Scientist: The target is a DUF3081 domain-containing protein from Gammaproteobacteria: MSLSQHLFVFNHVLSKGKKHDDKYHLDGLTAWHDIDGYTCYLGYRDLVMTLMFHGRFSYEYQDRIVYNDFNSLVMGIFRRLSSNSIVG

The starting binder is an antibody Fv: VH: QVQLVESGPGLVQPSQSLSITCTVSGFWDPFTMDHWVRQSPGKGLEWLGVIIFERIKFYNAAFISRLSITKDNSKSQVFFKMNSLQPNDTAVYYCDRESWLSYDDNYWGQGTLVTVSA VL: DVLMTQSPLSLPVSLGDQASISCRSSQTPSHKSEYGSFEWYLQKPGQSPKLLIYKVSNRAYGVPDRFSGSGSGTDFTLKISRVEAEDLGVYYCFQTIRNQLTFGGGTKLEIK

This is the structural model for those sequences.
Amino acid sequence: MSLSQHLFVFNHVLSKGKKHDDKYHLDGLTAWHDIDGYTCYLGYRDLVMTLMFHGRFSYEYQDRIVYNDFNSLVMGIFRRLSSNSIVG
Amino acid sequence: QVQLVESGPGLVQPSQSLSITCTVSGFWDPFTMDHWVRQSPGKGLEWLGVIIFERIKFYNAAFISRLSITKDNSKSQVFFKMNSLQPNDTAVYYCDRESWLSYDDNYWGQGTLVTVSA
Amino acid sequence: DVLMTQSPLSLPVSLGDQASISCRSSQTPSHKSEYGSFEWYLQKPGQSPKLLIYKVSNRAYGVPDRFSGSGSGTDFTLKISRVEAEDLGVYYCFQTIRNQLTFGGGTKLEIK
Repeated sequence: MSLSQHLFVFNHVLSKGKKHDDKYHLDGLTAWHDIDGYTCYLGYRDLVMTLMFHGRFSYEYQDRIVYNDFNSLVMGIFRRLSSNSIVG
Repeated sequence: QVQLVESGPGLVQPSQSLSITCTVSGFWDPFTMDHWVRQSPGKGLEWLGVIIFERIKFYNAAFISRLSITKDNSKSQVFFKMNSLQPNDTAVYYCDRESWLSYDDNYWGQGTLVTVSA
Repeated sequence: DVLMTQSPLSLPVSLGDQASISCRSSQTPSHKSEYGSFEWYLQKPGQSPKLLIYKVSNRAYGVPDRFSGSGSGTDFTLKISRVEAEDLGVYYCFQTIRNQLTFGGGTKLEIK
């Protein structure tokens, strides 16, 4: 799954999520960014994915099950967004 | 070929608002940082603000009370609005697009001169 | 406030000379996201600015290898090993630091 696919999901959570404590929440995901916007974050349970300006990224997590669930959730959301962009 | 074109009014009366549209062609990456920069006569470059993706916005503190940046990705357009113009706001106004994902994608428009009558 | 001080303000050269332009930031990075947020731009006469160097030392696409960037902390340098006529114009440094995006004041590279 590419960085650009994660950015689509990040942007979706930021746009449609409920704001709480300067973070946006949707479908078990949390989206937030640094004060200057050059670093963005996707959170899922104790996993944090850091999305950095010019294509760098990293993960922090303890449990591989959480990581696998995160990837499945993000992919599922991305596929729904991509389906819904088809104009009939 | 990527092309950015600023479209603005040219001449603005004091205390009125300035609106400039930056239209981008040939650039397909939706993950962009869209900056506005101006250059007054006899001065260097002055950063005004940025919109990142669609909703993340940062403004130069000196302009935050009178500046608004928005965009419409479906039209590939970025919108700049600044209120309460004064003669010292006379400058060439540029849009500059960077890709979040790639350093190779940093593009500037040709600029549009905005003159505020004395 | 972050101040970006360029030196010199004007740099007269002969074609083929080496040129060195310095930029000093009044603040150090406070954040990992600020690392490598240092760029050099060239504005040639009558043109828009164009990116030359990103992340302190990386040349942008199509920029000749006679341009090199270096620095760390608050002190950054752009060097041109052999100045050519197309290199003339005003050079600007640019940094994102302490939640501020700031250009330096510019250095005009011009013929003696």

Where does it sit?

Colleague: Every structure and binding outcome here is computed, not measured. Numbering is sequential along each chain, without an antibody scheme. VH covers a hydrophobic surface including target Leu7, Phe8, Phe10 and Leu14, all on a helix. Both VH and VL reach the target loop from Asp34 to Tyr38, while CDR-H3 meets a second loop at target Phe53 and His54.

Scientist: What does VH Pro30Val do in CDR-H1?

Colleague: Predicted binding is about the same. Proline only grazes target Phe8 and valine makes no lasting contact, suggesting a peripheral position. The starting design remains the current lead.

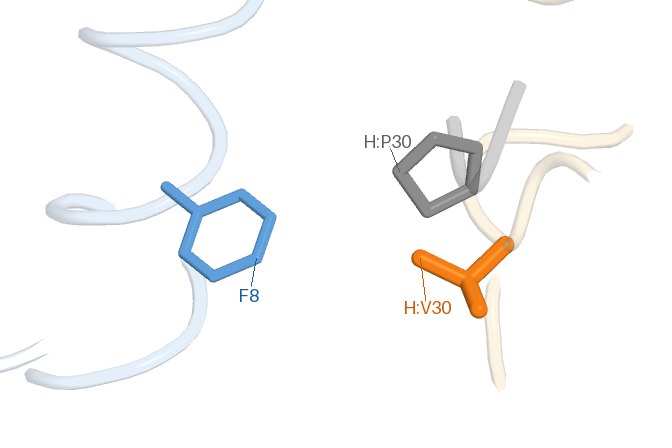
VH Pro30Val beside target Phe8, with the old side chain gray, the new one orange and the target blue. The close-ups each come from a single predicted structure, whose polar contacts are dashed; some don't hold up in repeat predictions, and the text doesn't count them.

Scientist: And VH Arg55Val, in CDR-H2?

Colleague: This mutant has stronger predicted binding and becomes the current lead. Arginine skims target Leu14 and Ser15, whereas valine rests against Leu14, so a compact hydrophobic group probably suits this patch. Elsewhere, VH Trp100 gains a hydrogen bond to the target Gly37 backbone, and VL Lys55 is no longer near the like charge of target Arg56.

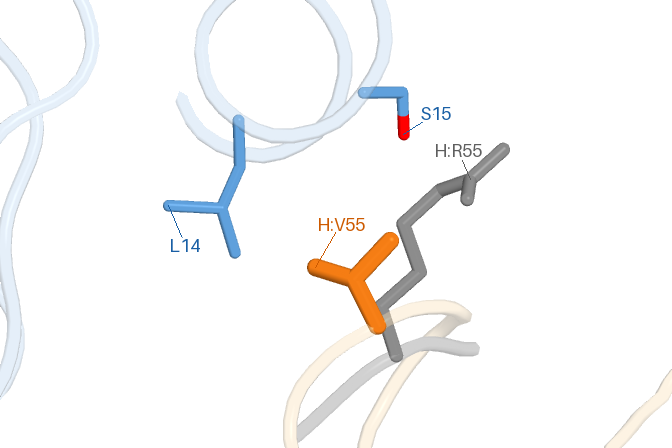
VH Arg55Val with target Leu14 and Ser15.

Scientist: What about its neighbor, VH Ile56Phe?

Colleague: Predicted binding is far weaker. Isoleucine fits against target Leu14 and His33, but the mutant cannot be placed reliably, leaving its contacts unknown. A rigid ring may be too bulky there.

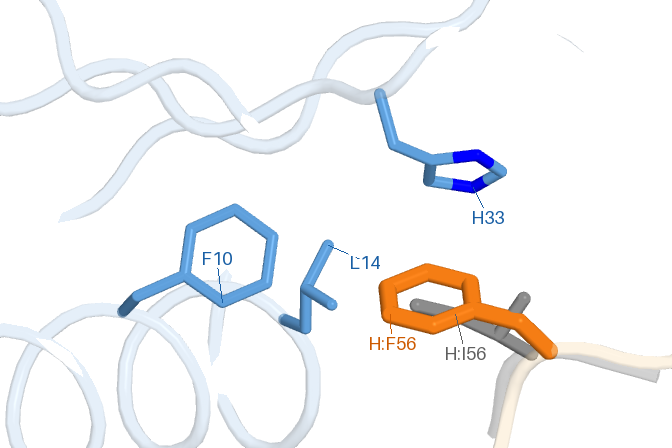
VH Ile56Phe near target Phe10, Leu14 and His33.

Scientist: How does VH Phe31Asp + VH Tyr103Trp fare?

Colleague: It is predicted to bind much more weakly. In the current lead, VH Phe31 in CDR-H1 covers target Ser4, Leu7 and Phe8, and VH Tyr103 in CDR-H3 lies against target His54. No dependable arrangement emerges for the mutant. Burying aspartate against hydrophobic residues could be costly, but neither change is isolated.

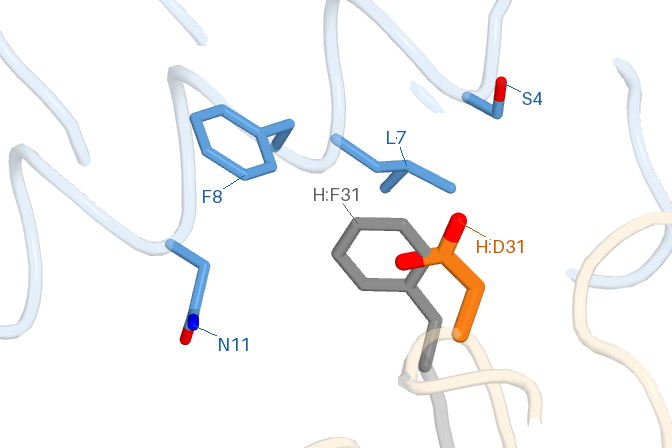
VH Phe31Asp facing target Ser4, Leu7, Phe8 and Asn11.

Scientist: And VH Phe31Gln + VH Ser99Tyr + VH Tyr103His?

Colleague: Again, far weaker predicted binding. The same two rings are replaced, along with VH Ser99, which has a backbone hydrogen bond with target His54. The new contacts are uncertain. Polar glutamine may cover the helix poorly, though either CDR-H3 change could also be responsible.

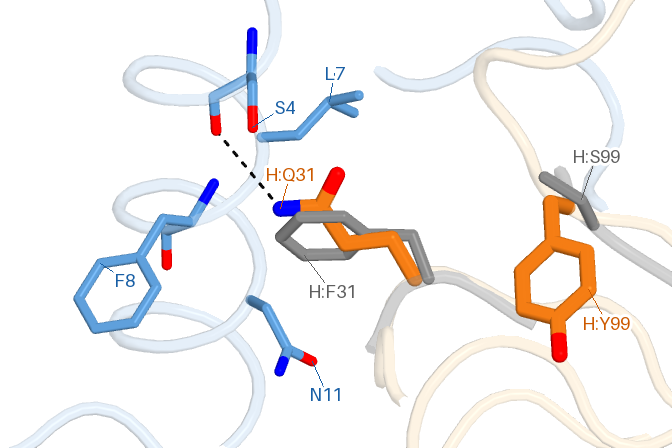
VH Phe31Gln + VH Ser99Tyr, with target Ser4, Leu7, Phe8 and Asn11.

Scientist: What happens with VH Glu98Met + VH Trp100Ile + VL His31Lys?

Colleague: Predicted binding weakens. VH Trp100 in CDR-H3 nestles among target Leu7, Cys40, Leu51, Met52 and Phe53, hydrogen-bonds to the Gly37 backbone and pairs backbone to backbone with His54. VH Glu98 only brushes target Phe53, as VL His31 does target Asp34 and Thr39. Losing tryptophan is therefore my suspect, although the mutant has no trustworthy structure to check.

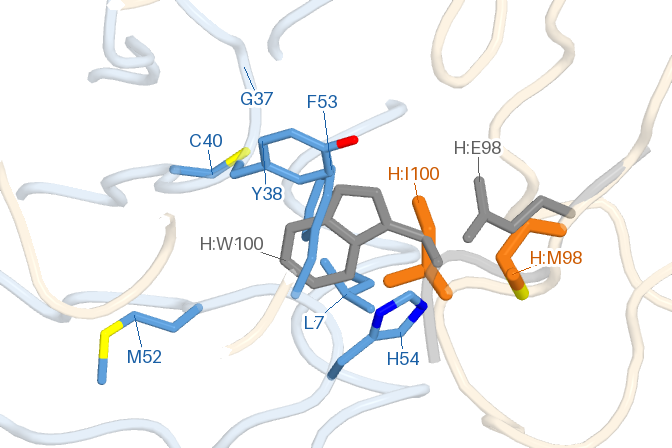
VH Trp100Ile + VH Glu98Met among target residues including Leu7, Cys40, Met52 and Phe53.

Scientist: What does VH Trp100Phe do alone?

Colleague: It gives weaker predicted binding, with no clear placement. Phenylalanine stays aromatic but is smaller and lacks tryptophan's ring NH. With these neighbors, it may fill the pocket less well and forfeit the bond to target Gly37.

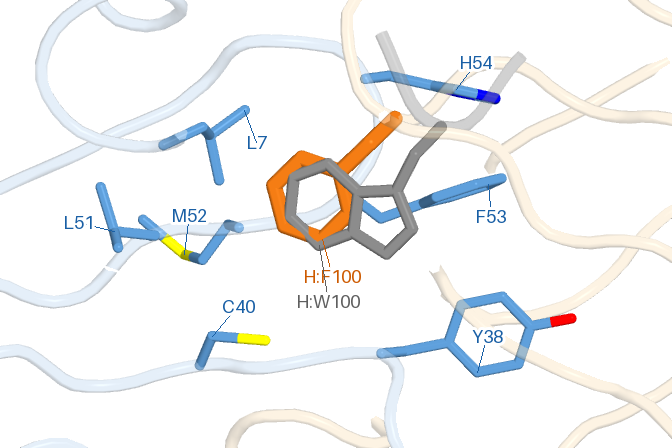
VH Trp100Phe amid target Leu7, Tyr38, Cys40 and Leu51 through His54.

Scientist: And VH Phe31Leu + VH Trp100Phe?

Colleague: Binding is again predicted to be weaker than the current lead's, and the geometry is unresolved. Leucine keeps hydrophobic character for target Leu7 and Phe8, but its own effect is unclear, since the other change is already unfavorable alone.

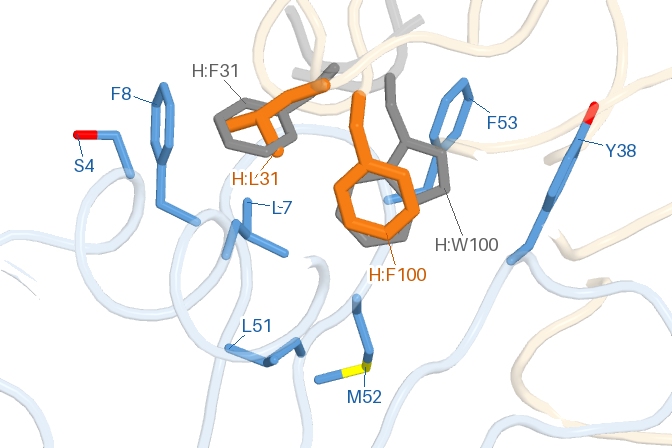
VH Phe31Leu + VH Trp100Phe with target residues including Leu7, Phe8, Tyr38 and Phe53.

Scientist: How about VH Trp100Ile by itself?

Colleague: Predicted binding is far weaker. The new contacts cannot be assigned, but a short, branched chain probably cannot span the pocket from target Leu7 to Phe53 as a ring does. The contacts do not explain why the earlier mutant containing this change loses less.

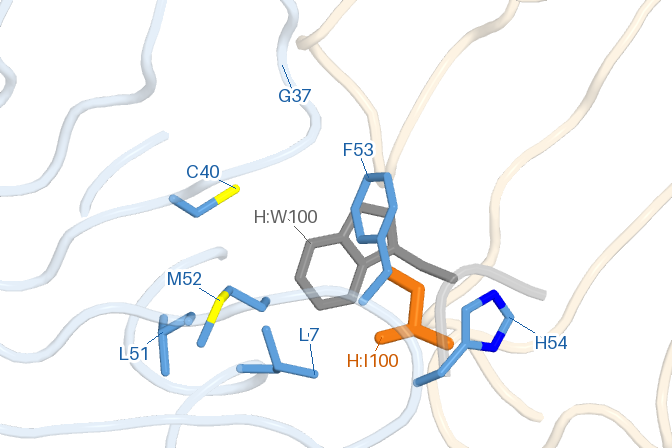
VH Trp100Ile with target Leu7, Gly37, Cys40 and Leu51 through His54.

Scientist: What of VH Trp100Tyr + VL Lys32Tyr?

Colleague: Weaker binding is predicted, so the current lead still carries only VH Arg55Val. VL Lys32 in CDR-L1 has no persistent target contact, and the mutant's position is uncertain. Tyrosine's hydroxyl may be awkward in the hydrophobic pocket, but the two changes cannot be separated.

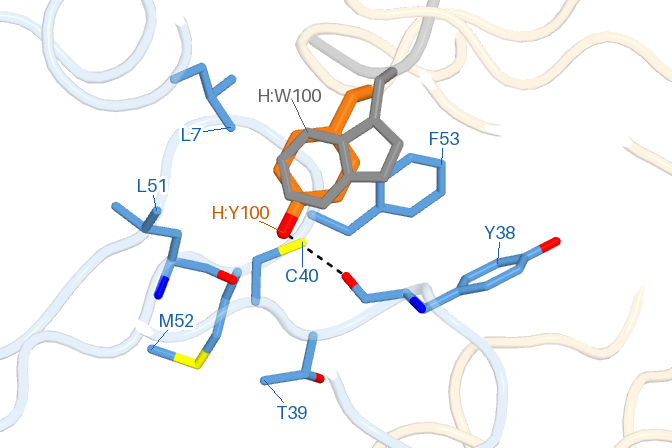
VH Trp100Tyr near target residues including Leu7, Tyr38, Cys40 and Met52.

Scientist: And VL Leu101Arg, in CDR-L3?

Colleague: Predicted binding is far stronger, making this the current lead. The leucine touches target Tyr38 in the starting design but has no stable contact just before this change. Arginine hydrogen-bonds to the backbone of target Asp36, and its reach and positive charge plausibly suit this acidic loop. VL Arg98 also gains contact with target Ile35, while VL Ser33 loses its packing against target Tyr38.

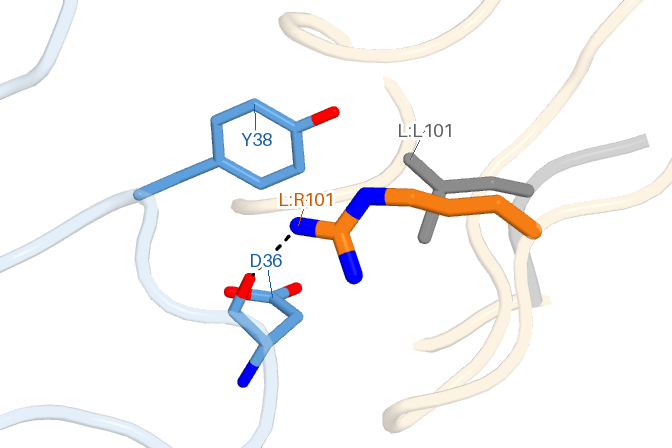
VL Leu101Arg beside target Asp36 and Tyr38.

Scientist: What comes of VH Tyr103Pro + VL Asn99Ser?

Colleague: The pair strengthens predicted binding, and both changes carry forward. VH Tyr103 lies against target Phe53 and His54, with a backbone hydrogen bond to the latter; proline keeps only the His54 packing. In CDR-L3, VL Asn99 hardly reaches target Ile35, whereas serine forms a backbone hydrogen bond with target Asp36. That bond may help, or proline may stiffen CDR-H3, but neither earns separate credit.

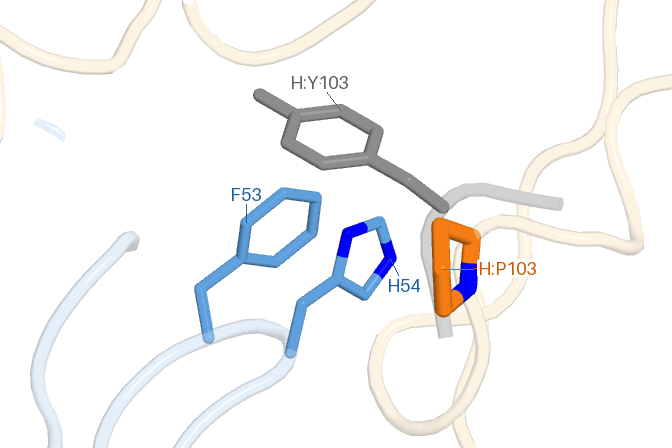
VH Tyr103Pro next to target Phe53 and His54.

Scientist: How does VH Ile52Asp do, in CDR-H2?

Colleague: Predicted binding becomes much weaker. Isoleucine sits against target Gly37, and the mutant finds no convincing fit. Aspartate probably sacrifices that close packing while bringing negative charge toward target Asp36.

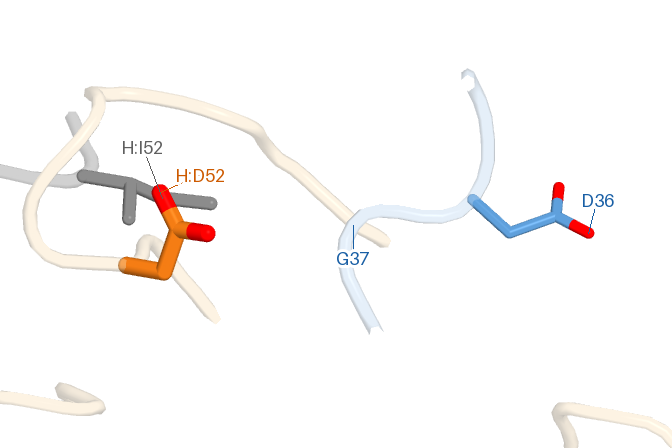
VH Ile52Asp by target Asp36 and Gly37.

Scientist: And VL Ser37Gly, in CDR-L1?

Colleague: Predicted binding is essentially unchanged, so serine stays. It leans on target Tyr38, which glycine scarcely reaches. A new contact between VL Lys55 and target His54 may offset the loss.

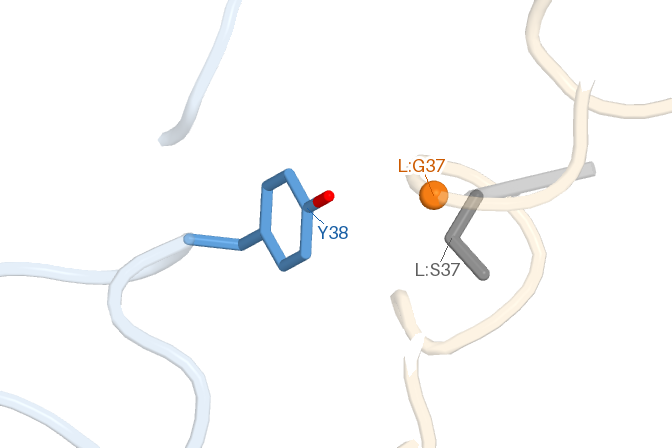
VL Ser37Gly alongside target Tyr38.

Scientist: What about VH Phe53Leu + VH Glu54Thr + VH Trp100Phe?

Colleague: Predicted binding is stronger, and this mutant becomes the current lead. In CDR-H2, VH Phe53 contacts target Leu7, Phe10 and Cys40, while leucine meets Phe10 and Asn11. VH Glu54 has no regular partner, but threonine makes backbone and side-chain hydrogen bonds with target Asn11. VH Phe100 keeps tryptophan's packing partners, loses the bond to target Gly37, and pairs with the backbone of target Gly55 as well as His54. Elsewhere, VH Glu98 settles against target Phe53, VL Tyr54 and VL Lys55 meet target His54, and VH Ser99 loses its bond to that histidine.

Since VH Trp100Phe alone weakens predicted binding in an earlier lead, its effect apparently depends on the accompanying changes or those adopted in between.

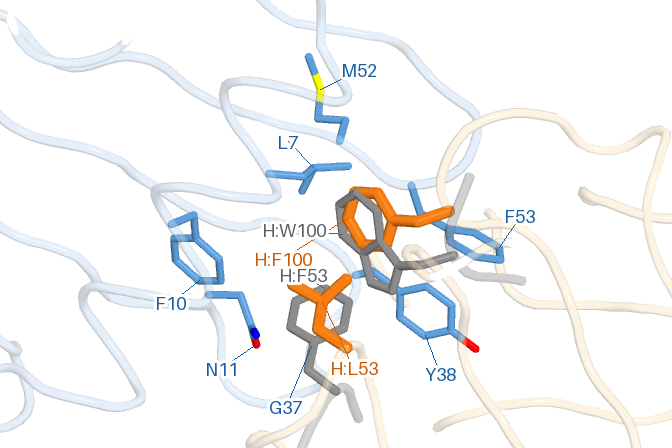
VH Phe53Leu + VH Trp100Phe with target residues including Leu7, Phe10, Asn11 and Tyr38.

Scientist: Which design is best overall?

Colleague: That mutant, with far stronger predicted binding than the start and a confidently modelled interface. It carries VH Phe53Leu + Glu54Thr + Arg55Val + Trp100Phe + Tyr103Pro and VL Asn99Ser + Leu101Arg: VH: QVQLVESGPGLVQPSQSLSITCTVSGFWDPFTMDHWVRQSPGKGLEWLGVIILTVIKFYNAAFISRLSITKDNSKSQVFFKMNSLQPNDTAVYYCDRESFLSPDDNYWGQGTLVTVSA VL: DVLMTQSPLSLPVSLGDQASISCRSSQTPSHKSEYGSFEWYLQKPGQSPKLLIYKVSNRAYGVPDRFSGSGSGTDFTLKISRVEAEDLGVYYCFQTIRSQRTFGGGTKLEIK

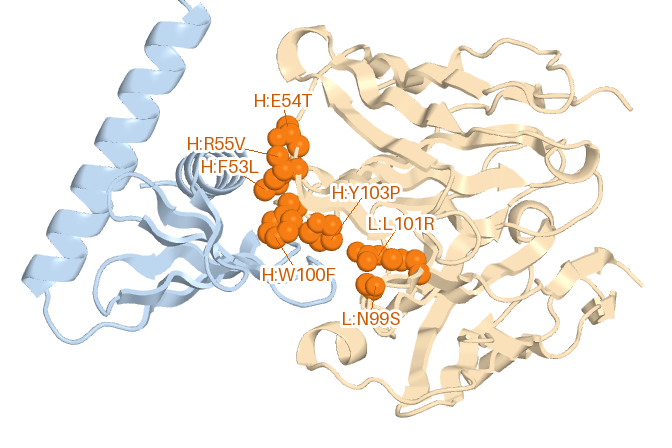
The final complex, with the target pale blue, the binder pale orange and side chains that differ from the start as orange spheres.

Scientist: So what does this target want from a binder?

Colleague: The predictions favor a hydrophobic center bordered by hydrogen bonds. VH position 100 suits an aromatic ring, tryptophan or, in the final surroundings, phenylalanine, with its backbone paired to target His54. VH Phe31, Val55 and Ile56 cover the target helix, and VH Ile52 covers target Gly37. The clearest single gain is VL Arg101 reaching the target Asp36 backbone. VL Ser99 bonding to target Asp36 and VH Thr54 to target Asn11 are supported only within combinations.

The predictions disfavor isoleucine at VH 100, phenylalanine at VH 56 and aspartate at VH 52. Polar residues at VH 31 also look risky, though they appear only alongside other changes.